# Side-chain replacements in a nanobody against a MerR family regulator

The target was a MerR family transcriptional regulator from Pseudomonadota.

Target sequence: MQTDITLSFEEIVRIGQCRREWLLELIEEDIISIEGRPEQAQFSGFQLARVRRAARISRDFDAGIPALGLIMRLLDEVEELRKPRPQADAAETV

Starting nanobody sequence: AVQLQASGGGFVQPGGSLRLSCAASGFTSDILAAGWFRQAPGKEREFVSAILWFIGRTYYADSVKGRFTISRDNSKNTVYLQMNSLRAEDTATYYCARGYSLSGIGVGDPSDYDVWGQGTQVTVSS

Predicted structure:
């Protein structure tokens, strides 16, 4: 798709205004999922958005990597629960 | 809140040129991308061009490549679309947009943009 965002590791670091070591920790903890070695990986707009969100949460809450990982997993779960589902209306009865 | 004001549209003959501007008011420090879309009567809004704000990478619909140029001026919070070699099929209302989250995989989907201008009319006719 000719409108796809594809960014290098260094471009993510620059746009995210984060330390290289911090981004590597996010990758190691699978907060940011990639294929292959981090320094040679291609990053999508999805991963850019996740890095920026993670950086904001880390800054705003002074969260270390373990807390950040939990927060990001919980936010992922909230978004999954908000998607249209065959059973979404059944959950409204309480 | 960010508000966008698009301007620069008008009436032009085929082969002519126009330069659209889209100025933002309000706080814009978290912007990820700016885009231009267009919509002709009876048609769906379609992608024209986008720019990733901090790195300056540009994207163009195939129908405008080589004729249109997107740029931005960070100091003025303004995005431009230089339109050259205009054709009748370029006639549309042109909308500018700003994306702050870009939850999709690219810049071409209108749903990935959070703030929209009201549009400026471009009419290309002999």
């Amino acid at each position: 798709m000719q409108t796809d965002i594809t960014l290098s590791f260094e471009e993510i670091v620059r746009i995210g205004q984060c330390r290289r070591e911090w981004l590597l920790e996010l990758i190691e903890e699978d907060i940011i999922s990639i294929e292959g070695r981090p320094e040679q990986a291609q990053f999508s707009g999805f991963q850019l958005a996740r890095v920026r969100r993670a950086a904001r949460i880390s800054r705003d809450f002074d969260a270390g990597i373990p807390a950040l990982g939990l927060i990001m997993r919980l936010l992922d779960e909230v978004e999954e629960l908000r998607k249209p589902r065959p059973q979404a209306d059944a959950a409204e009865t309480v | 809140a960010v508000q966008l004001q698009a301007s620069g549209g008008g009436f032009v003959q085929p082969g002519g040129s126009l330069r659209l501007s889209c100025a933002a008011s309000g706080f814009t420090s978290d912007i990820l991308a700016a885009g231009w879309f267009r919509q002709a009567p009876g048609k769906e809004r379609e992608f024209v061009s986008a720019i990733l704000w901090f790195i300056g990478r540009t994207y163009y619909a195939d129908s405008v490549k080589g004729r249109f140029t997107i740029s931005r001026d960070n100091s003025k919070n303004t995005v431009y679309l230089q339109m050259n070699s205009l054709r009748a099929e370029d006639t549309a209302t042109y909308y500018c947009a700003r994306g702050y989250s870009l939850s999709g995989i690219g810049v071409g989907d209108p749903s990935d943009y959070d703030v929209w201008g009201q549009g400026t009319q471009v009419t290309v006719s002999s």

Every structure and binding outcome described here was predicted from a model of the interface, and none was measured.

## CDR1 and CDR2

Owing to p.Leu32Ile in the binder's CDR1, the predicted complex strengthened, and the replacement was kept. Like leucine, isoleucine lay against target Leu48 and Arg52, while the backbone of binder Ser29 gained a hydrogen bond to target Gln17. The different branching may have shifted the loop while preserving its nonpolar contact.

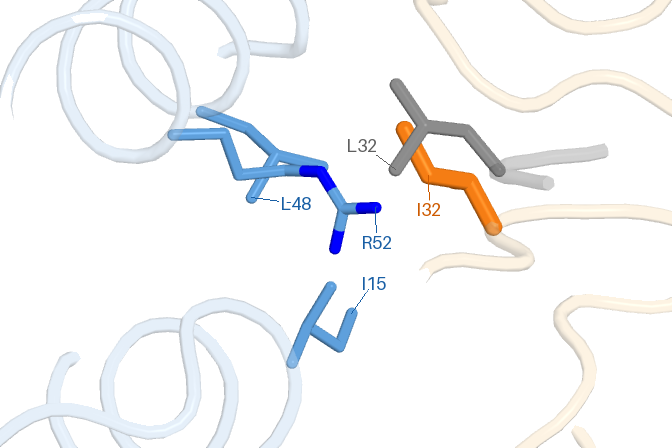
Binder p.Leu32Ile, old side chain gray and new orange, with target Ile15, Leu48 and Arg52 in blue. Only one of the repeated predictions is pictured each time, with dashes for its possible hydrogen bonds; the description keeps to bonds found in a majority of the models.

Carrying p.Tyr59Phe and p.Ile105Val, the binder was predicted to bind less readily than the best design so far, and both were dropped. Binder residue 59 still met target Thr3 without its hydroxyl. In CDR3, residue 105 exchanged a backbone hydrogen bond with target Ile5 for contact with target Phe46. Either replacement could have been responsible.

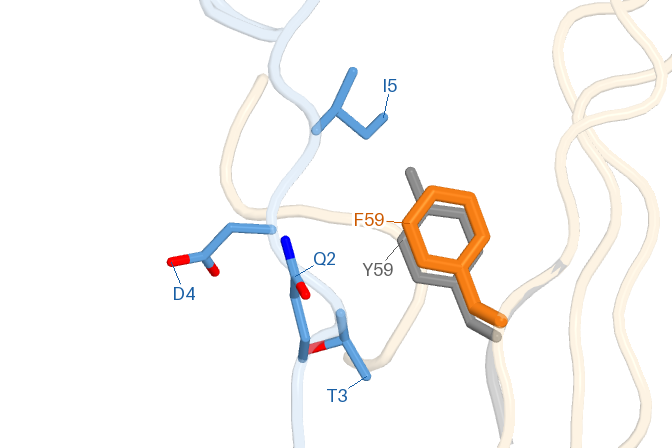
Binder p.Tyr59Phe with target Gln2, Thr3, Asp4 and Ile5.

For p.Ile31Leu with p.Phe54Asp, the computed binding outlook was positive, and both were retained. Binder residue 31 lost a marginal contact with target Arg52, while residue 54 kept its backbone hydrogen bond to target Arg14. Binder Ile105 gained contacts with target Asp4 and Phe46, and the Ser29 bond disappeared. Aspartate may have suited the nearby positive charge, but this step isolated neither replacement.

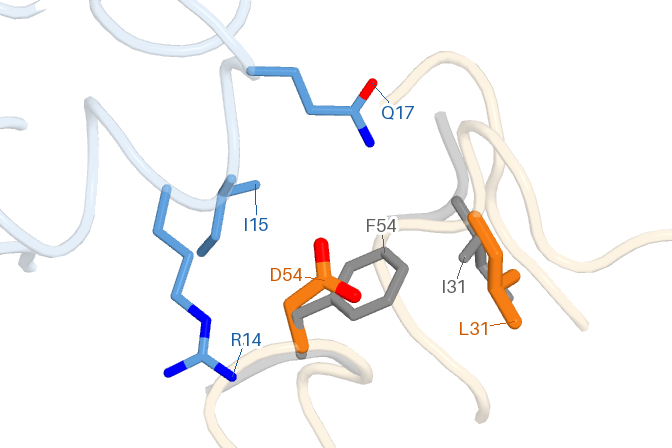
Binder p.Ile31Leu and p.Phe54Asp with target Arg14, Ile15 and Gln17.

What p.Ile32Leu did to predicted binding was weaken it, so isoleucine stayed. Isoleucine had rested against target Arg52, whereas leucine rested against target Leu48, suggesting that the arginine contact was worth more in this background.

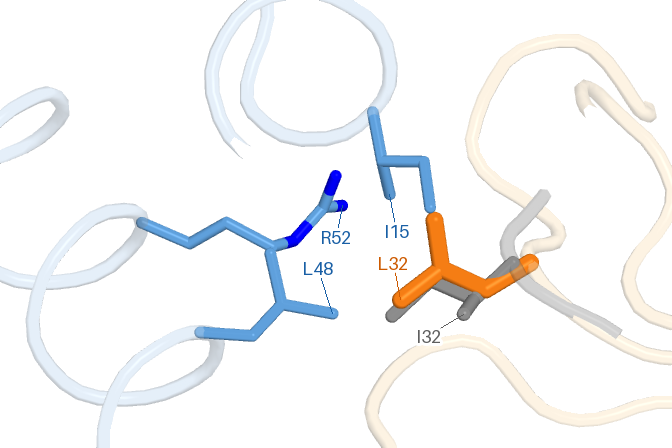
Binder p.Ile32Leu with target Ile15, Leu48 and Arg52.

Once p.Tyr59Thr was introduced, the binder was expected to bind far more loosely, and tyrosine was kept. The ring had lain against target Thr3, and the variant could not be placed reliably. Threonine was probably too short to supply that surface.

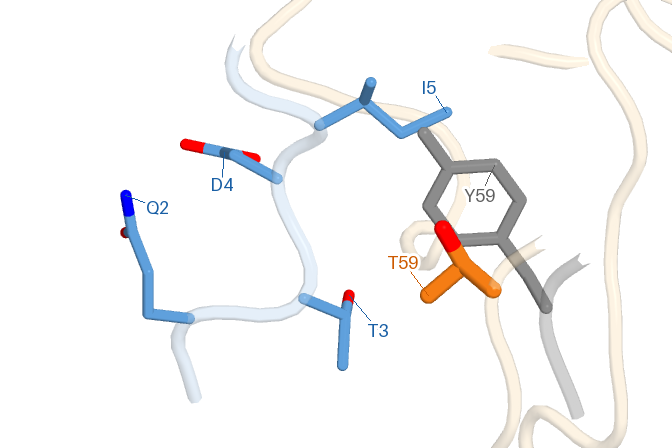
Binder p.Tyr59Thr with target Gln2, Thr3, Asp4 and Ile5.

## The CDR3 loop

In terms of predicted binding, p.Gly99Ile made the binder superior to the best design so far, and it was carried forward. Neither residue touched the target steadily, but binder Leu52 and Leu102 gained contacts with target Ile5 and Ala49, respectively. The benefit was presumably indirect, with isoleucine restricting a loop that glycine had left flexible.

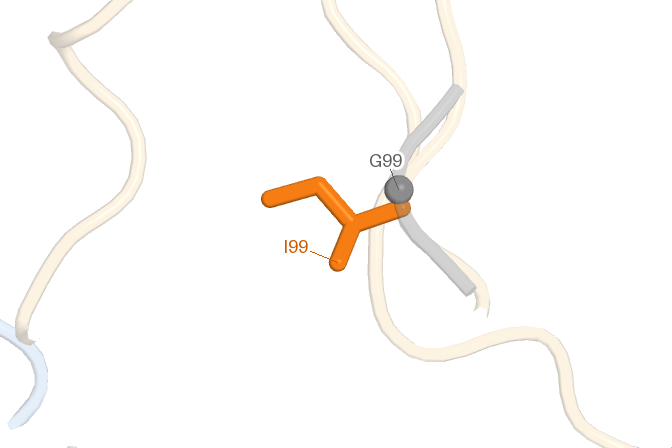
Binder p.Gly99Ile, with no target residue close enough to be drawn.

Owing to p.Gly104Ser, the modelled complex weakened, and the variant was set aside. Glycine and serine both only grazed target Gly45 and Phe46, so the contacts did not explain the loss.

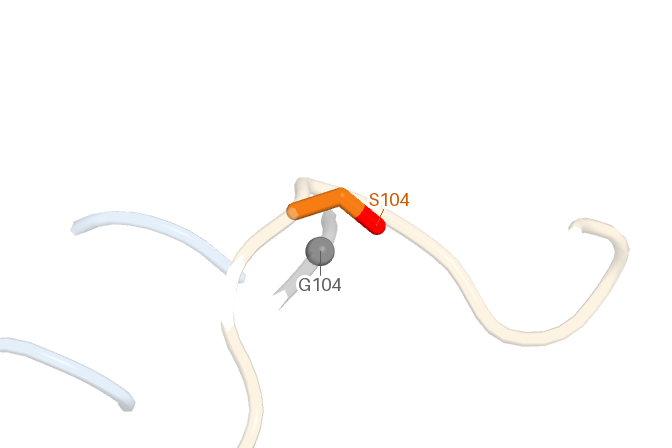
Binder p.Gly104Ser, with no target residue near enough to show.

Bearing p.Gly108Arg, the binder was predicted to bind far less readily, so glycine remained. Glycine had brushed target Thr3, whereas arginine left the binder's position uncertain. A long, charged side chain may have crowded the target's N-terminal segment or distorted the loop.

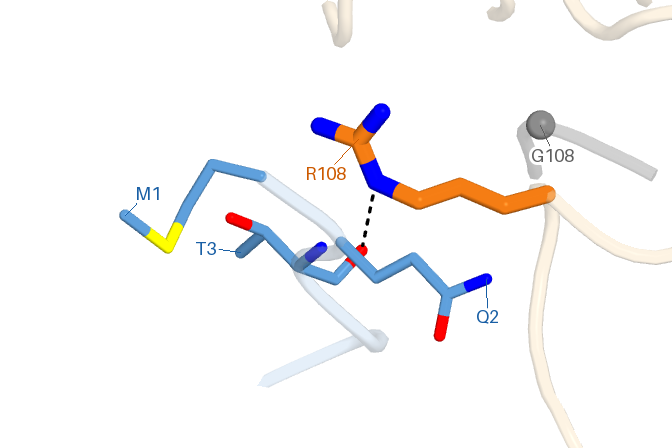
Binder p.Gly108Arg with target Met1, Gln2 and Thr3.

## CDR2 and the target helix around Ile15

For p.Asp54Phe with p.Ile55Ser, the computed binding outlook was strongly negative, and neither was retained. Binder Asp54 had bonded through its backbone to target Arg14, and binder Ile55 had lain against target Glu11 and Ile15; the variant gave no dependable complex. Since earlier designs had accommodated Phe54, losing the nonpolar Ile55 was the likelier cause, although it was not tested alone.

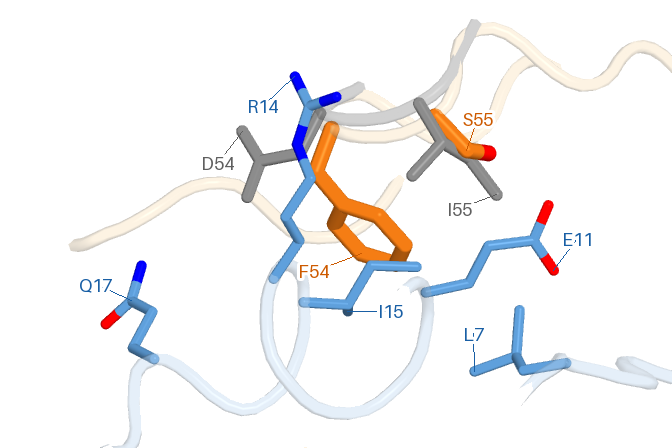
Binder p.Asp54Phe and p.Ile55Ser, laid onto the earlier design's pose, with target Leu7, Glu11, Arg14, Ile15 and Gln17.

The effect of p.Asp54Ala on predicted binding was to strengthen it, and alanine was adopted. It preserved the backbone bond to target Arg14 and added contact with target Ile15. A methyl group plausibly suited that hydrophobic neighbour better than a carboxylate, and negative charge appeared unnecessary.

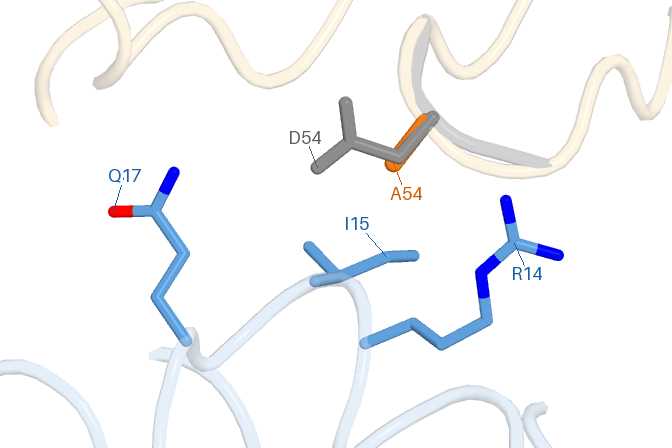
Binder p.Asp54Ala with target Arg14, Ile15 and Gln17.

## The target's N-terminal segment and the Arg52 helix

Once p.Gly106Leu was introduced, the binder was expected to hold the target far more loosely, and the replacement was discarded. Glycine had lightly touched target Thr3, Asp4 and Ile5, while leucine yielded no trustworthy arrangement. This close approach probably left little room for a bulky side chain.

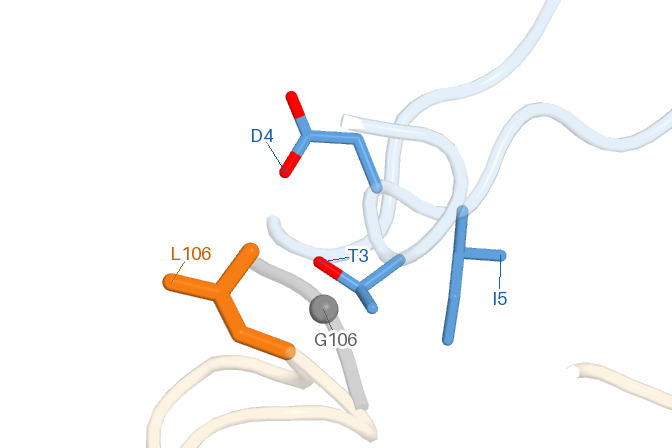
Binder p.Gly106Leu with target Thr3, Asp4 and Ile5.

In terms of modelled binding, p.Ile32Leu with p.Gly104Ser made the binder superior to the best design so far, and both were kept. Leucine reached target Leu48 as well as Arg52, and serine grazed target Ala49 as well as Gly45. Binder Asp30 gained salt bridges with target Arg56 and Arg59, and the backbone of binder Ser101 bonded to target Arg52. Binder Ser29, Leu52 and Leu102 lost their respective contacts with target Gln17, Ile5 and Gly45.

Each replacement had been unfavourable alone in an earlier background. Their joint benefit may therefore have depended on each other or on the intervening changes, perhaps by settling the loops against the arginine-rich helix.

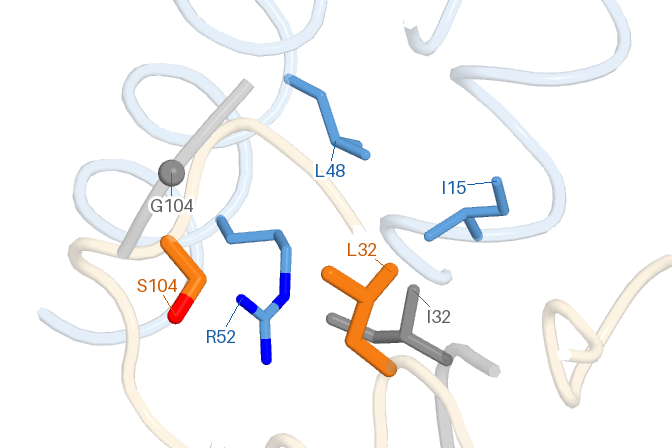
Binder p.Ile32Leu and p.Gly104Ser with target Ile15, Leu48 and Arg52.

Owing to p.Tyr59Ala, the predicted complex weakened greatly, and tyrosine stayed. Without the ring against target Thr3, the binder could not be positioned with confidence. As with threonine, this suggested a need for a large side chain.

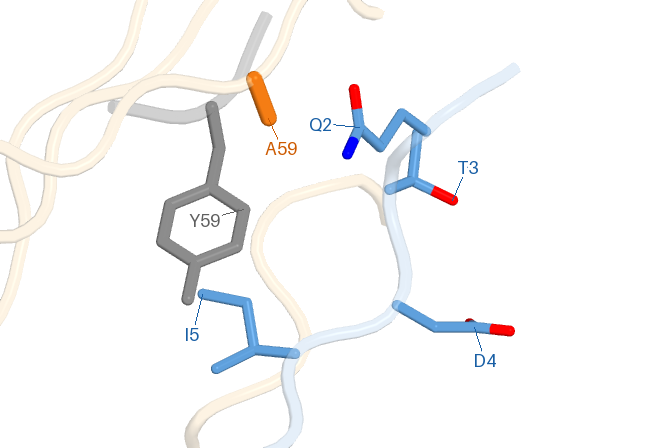
Binder p.Tyr59Ala with target Gln2, Thr3, Asp4 and Ile5.

## CDR3 along the target helix from Gly45 to Arg59

Carrying p.Tyr100Phe and p.Ser101Glu, the binder was predicted to bind much less readily, and both were rejected. Binder residue 100 kept its backbone bond to target Arg52, while residue 101 traded its own for a salt bridge with target Arg56. Binder Asp30 lost both salt bridges, and binder Leu102 left target Arg52, gaining target Ile5 and Gly45. Glutamate may have competed with Asp30, although the missing tyrosine hydroxyl could also have mattered.

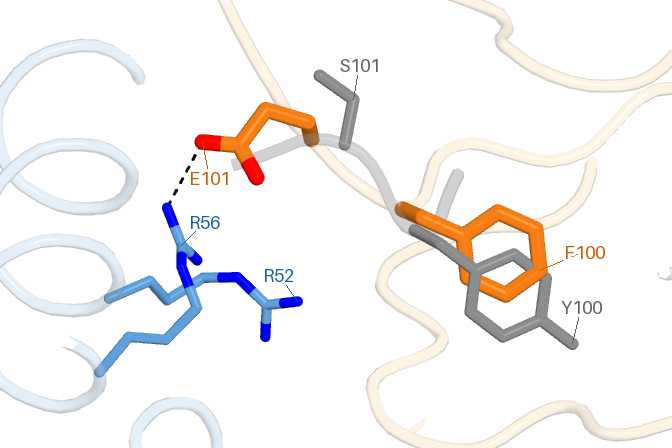
Binder p.Tyr100Phe and p.Ser101Glu with target Arg52 and Arg56.

For p.Ser104Thr, the computed binding outlook was about neutral, and serine remained. Both residues only skimmed target Gly45 and Ala49, so the extra methyl group apparently neither helped nor interfered.

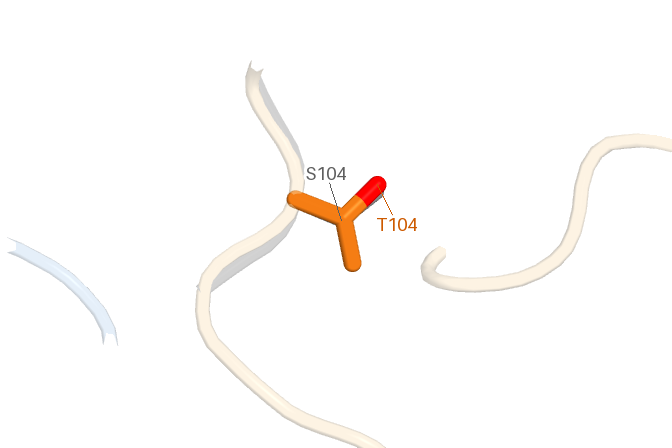
Binder p.Ser104Thr, with no target residue close enough to be drawn.

What p.Tyr100Trp with p.Ile105Phe did to predicted binding was weaken it sharply, and neither was kept. Tryptophan preserved the backbone bond to target Arg52. Phenylalanine still met target Phe46 but left Gly45, and binder residues 105 and 107 formed backbone bonds with target Ile5 and Thr3, respectively. However, binder Asp30 lost its salt bridges, and binder Leu32 left target Leu48. One or both larger side chains may have displaced the binder from the helix.

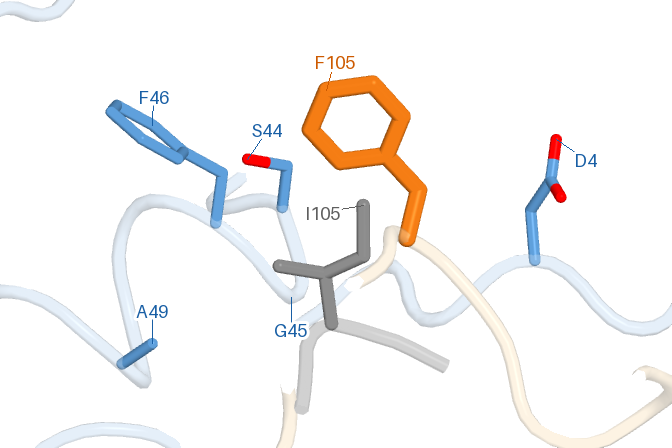
Binder p.Ile105Phe with target Asp4, Ser44, Gly45, Phe46 and Ala49.

Once p.Ser29Pro and p.Ile105Leu were introduced, the binder was expected to bind more loosely, and both were dropped. Binder residue 29 had no steady target contact in either form. Leucine kept isoleucine's contacts with target Gly45 and Phe46 and added a backbone bond with target Ile5, so the contacts left this step unexplained.

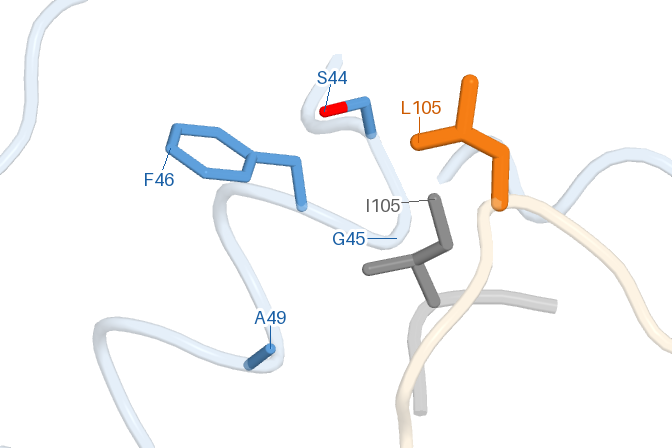
Binder p.Ile105Leu with target Ser44, Gly45, Phe46 and Ala49.

## The interface as a whole

The best design overall came from the step combining p.Ile32Leu and p.Gly104Ser. It was predicted to bind far better than the starting nanobody, from which it differed by p.Ile31Leu, p.Phe54Ala, p.Gly99Ile and p.Gly104Ser.

Final nanobody sequence: AVQLQASGGGFVQPGGSLRLSCAASGFTSDLLAAGWFRQAPGKEREFVSAILWAIGRTYYADSVKGRFTISRDNSKNTVYLQMNSLRAEDTATYYCARIYSLSSIGVGDPSDYDVWGQGTQVTVSS

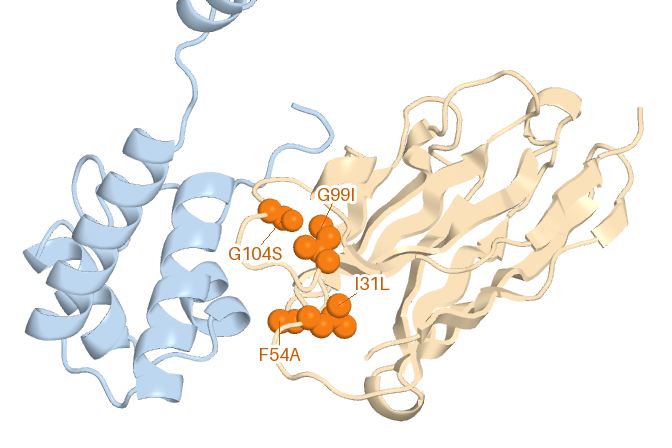
The final complex, target pale blue and binder pale orange, with side chains that differ from the start as orange spheres.

Along the target's arginine-rich helix, the predictions favoured an acidic binder Asp30 facing target Arg56 and Arg59, aliphatic side chains at binder positions 32, 102 and 105, and backbone bonds from binder Tyr100 and Ser101 to target Arg52. Binder Ile99 seemed to help indirectly, while the preferred residues at 32 and 104 depended on the surrounding sequence.

Around target Ile15, they favoured a small, nonpolar Ala54 and hydrophobic Ile55 in the binder, with binder Arg57 pairing with target Glu11. Target Thr3 was met by binder Phe47, Val107 and the aromatic Tyr59. The predictions argued against small residues at binder position 59, bulky replacements for Gly106 or Gly108, and new contacts gained at the expense of the Asp30 salt bridges.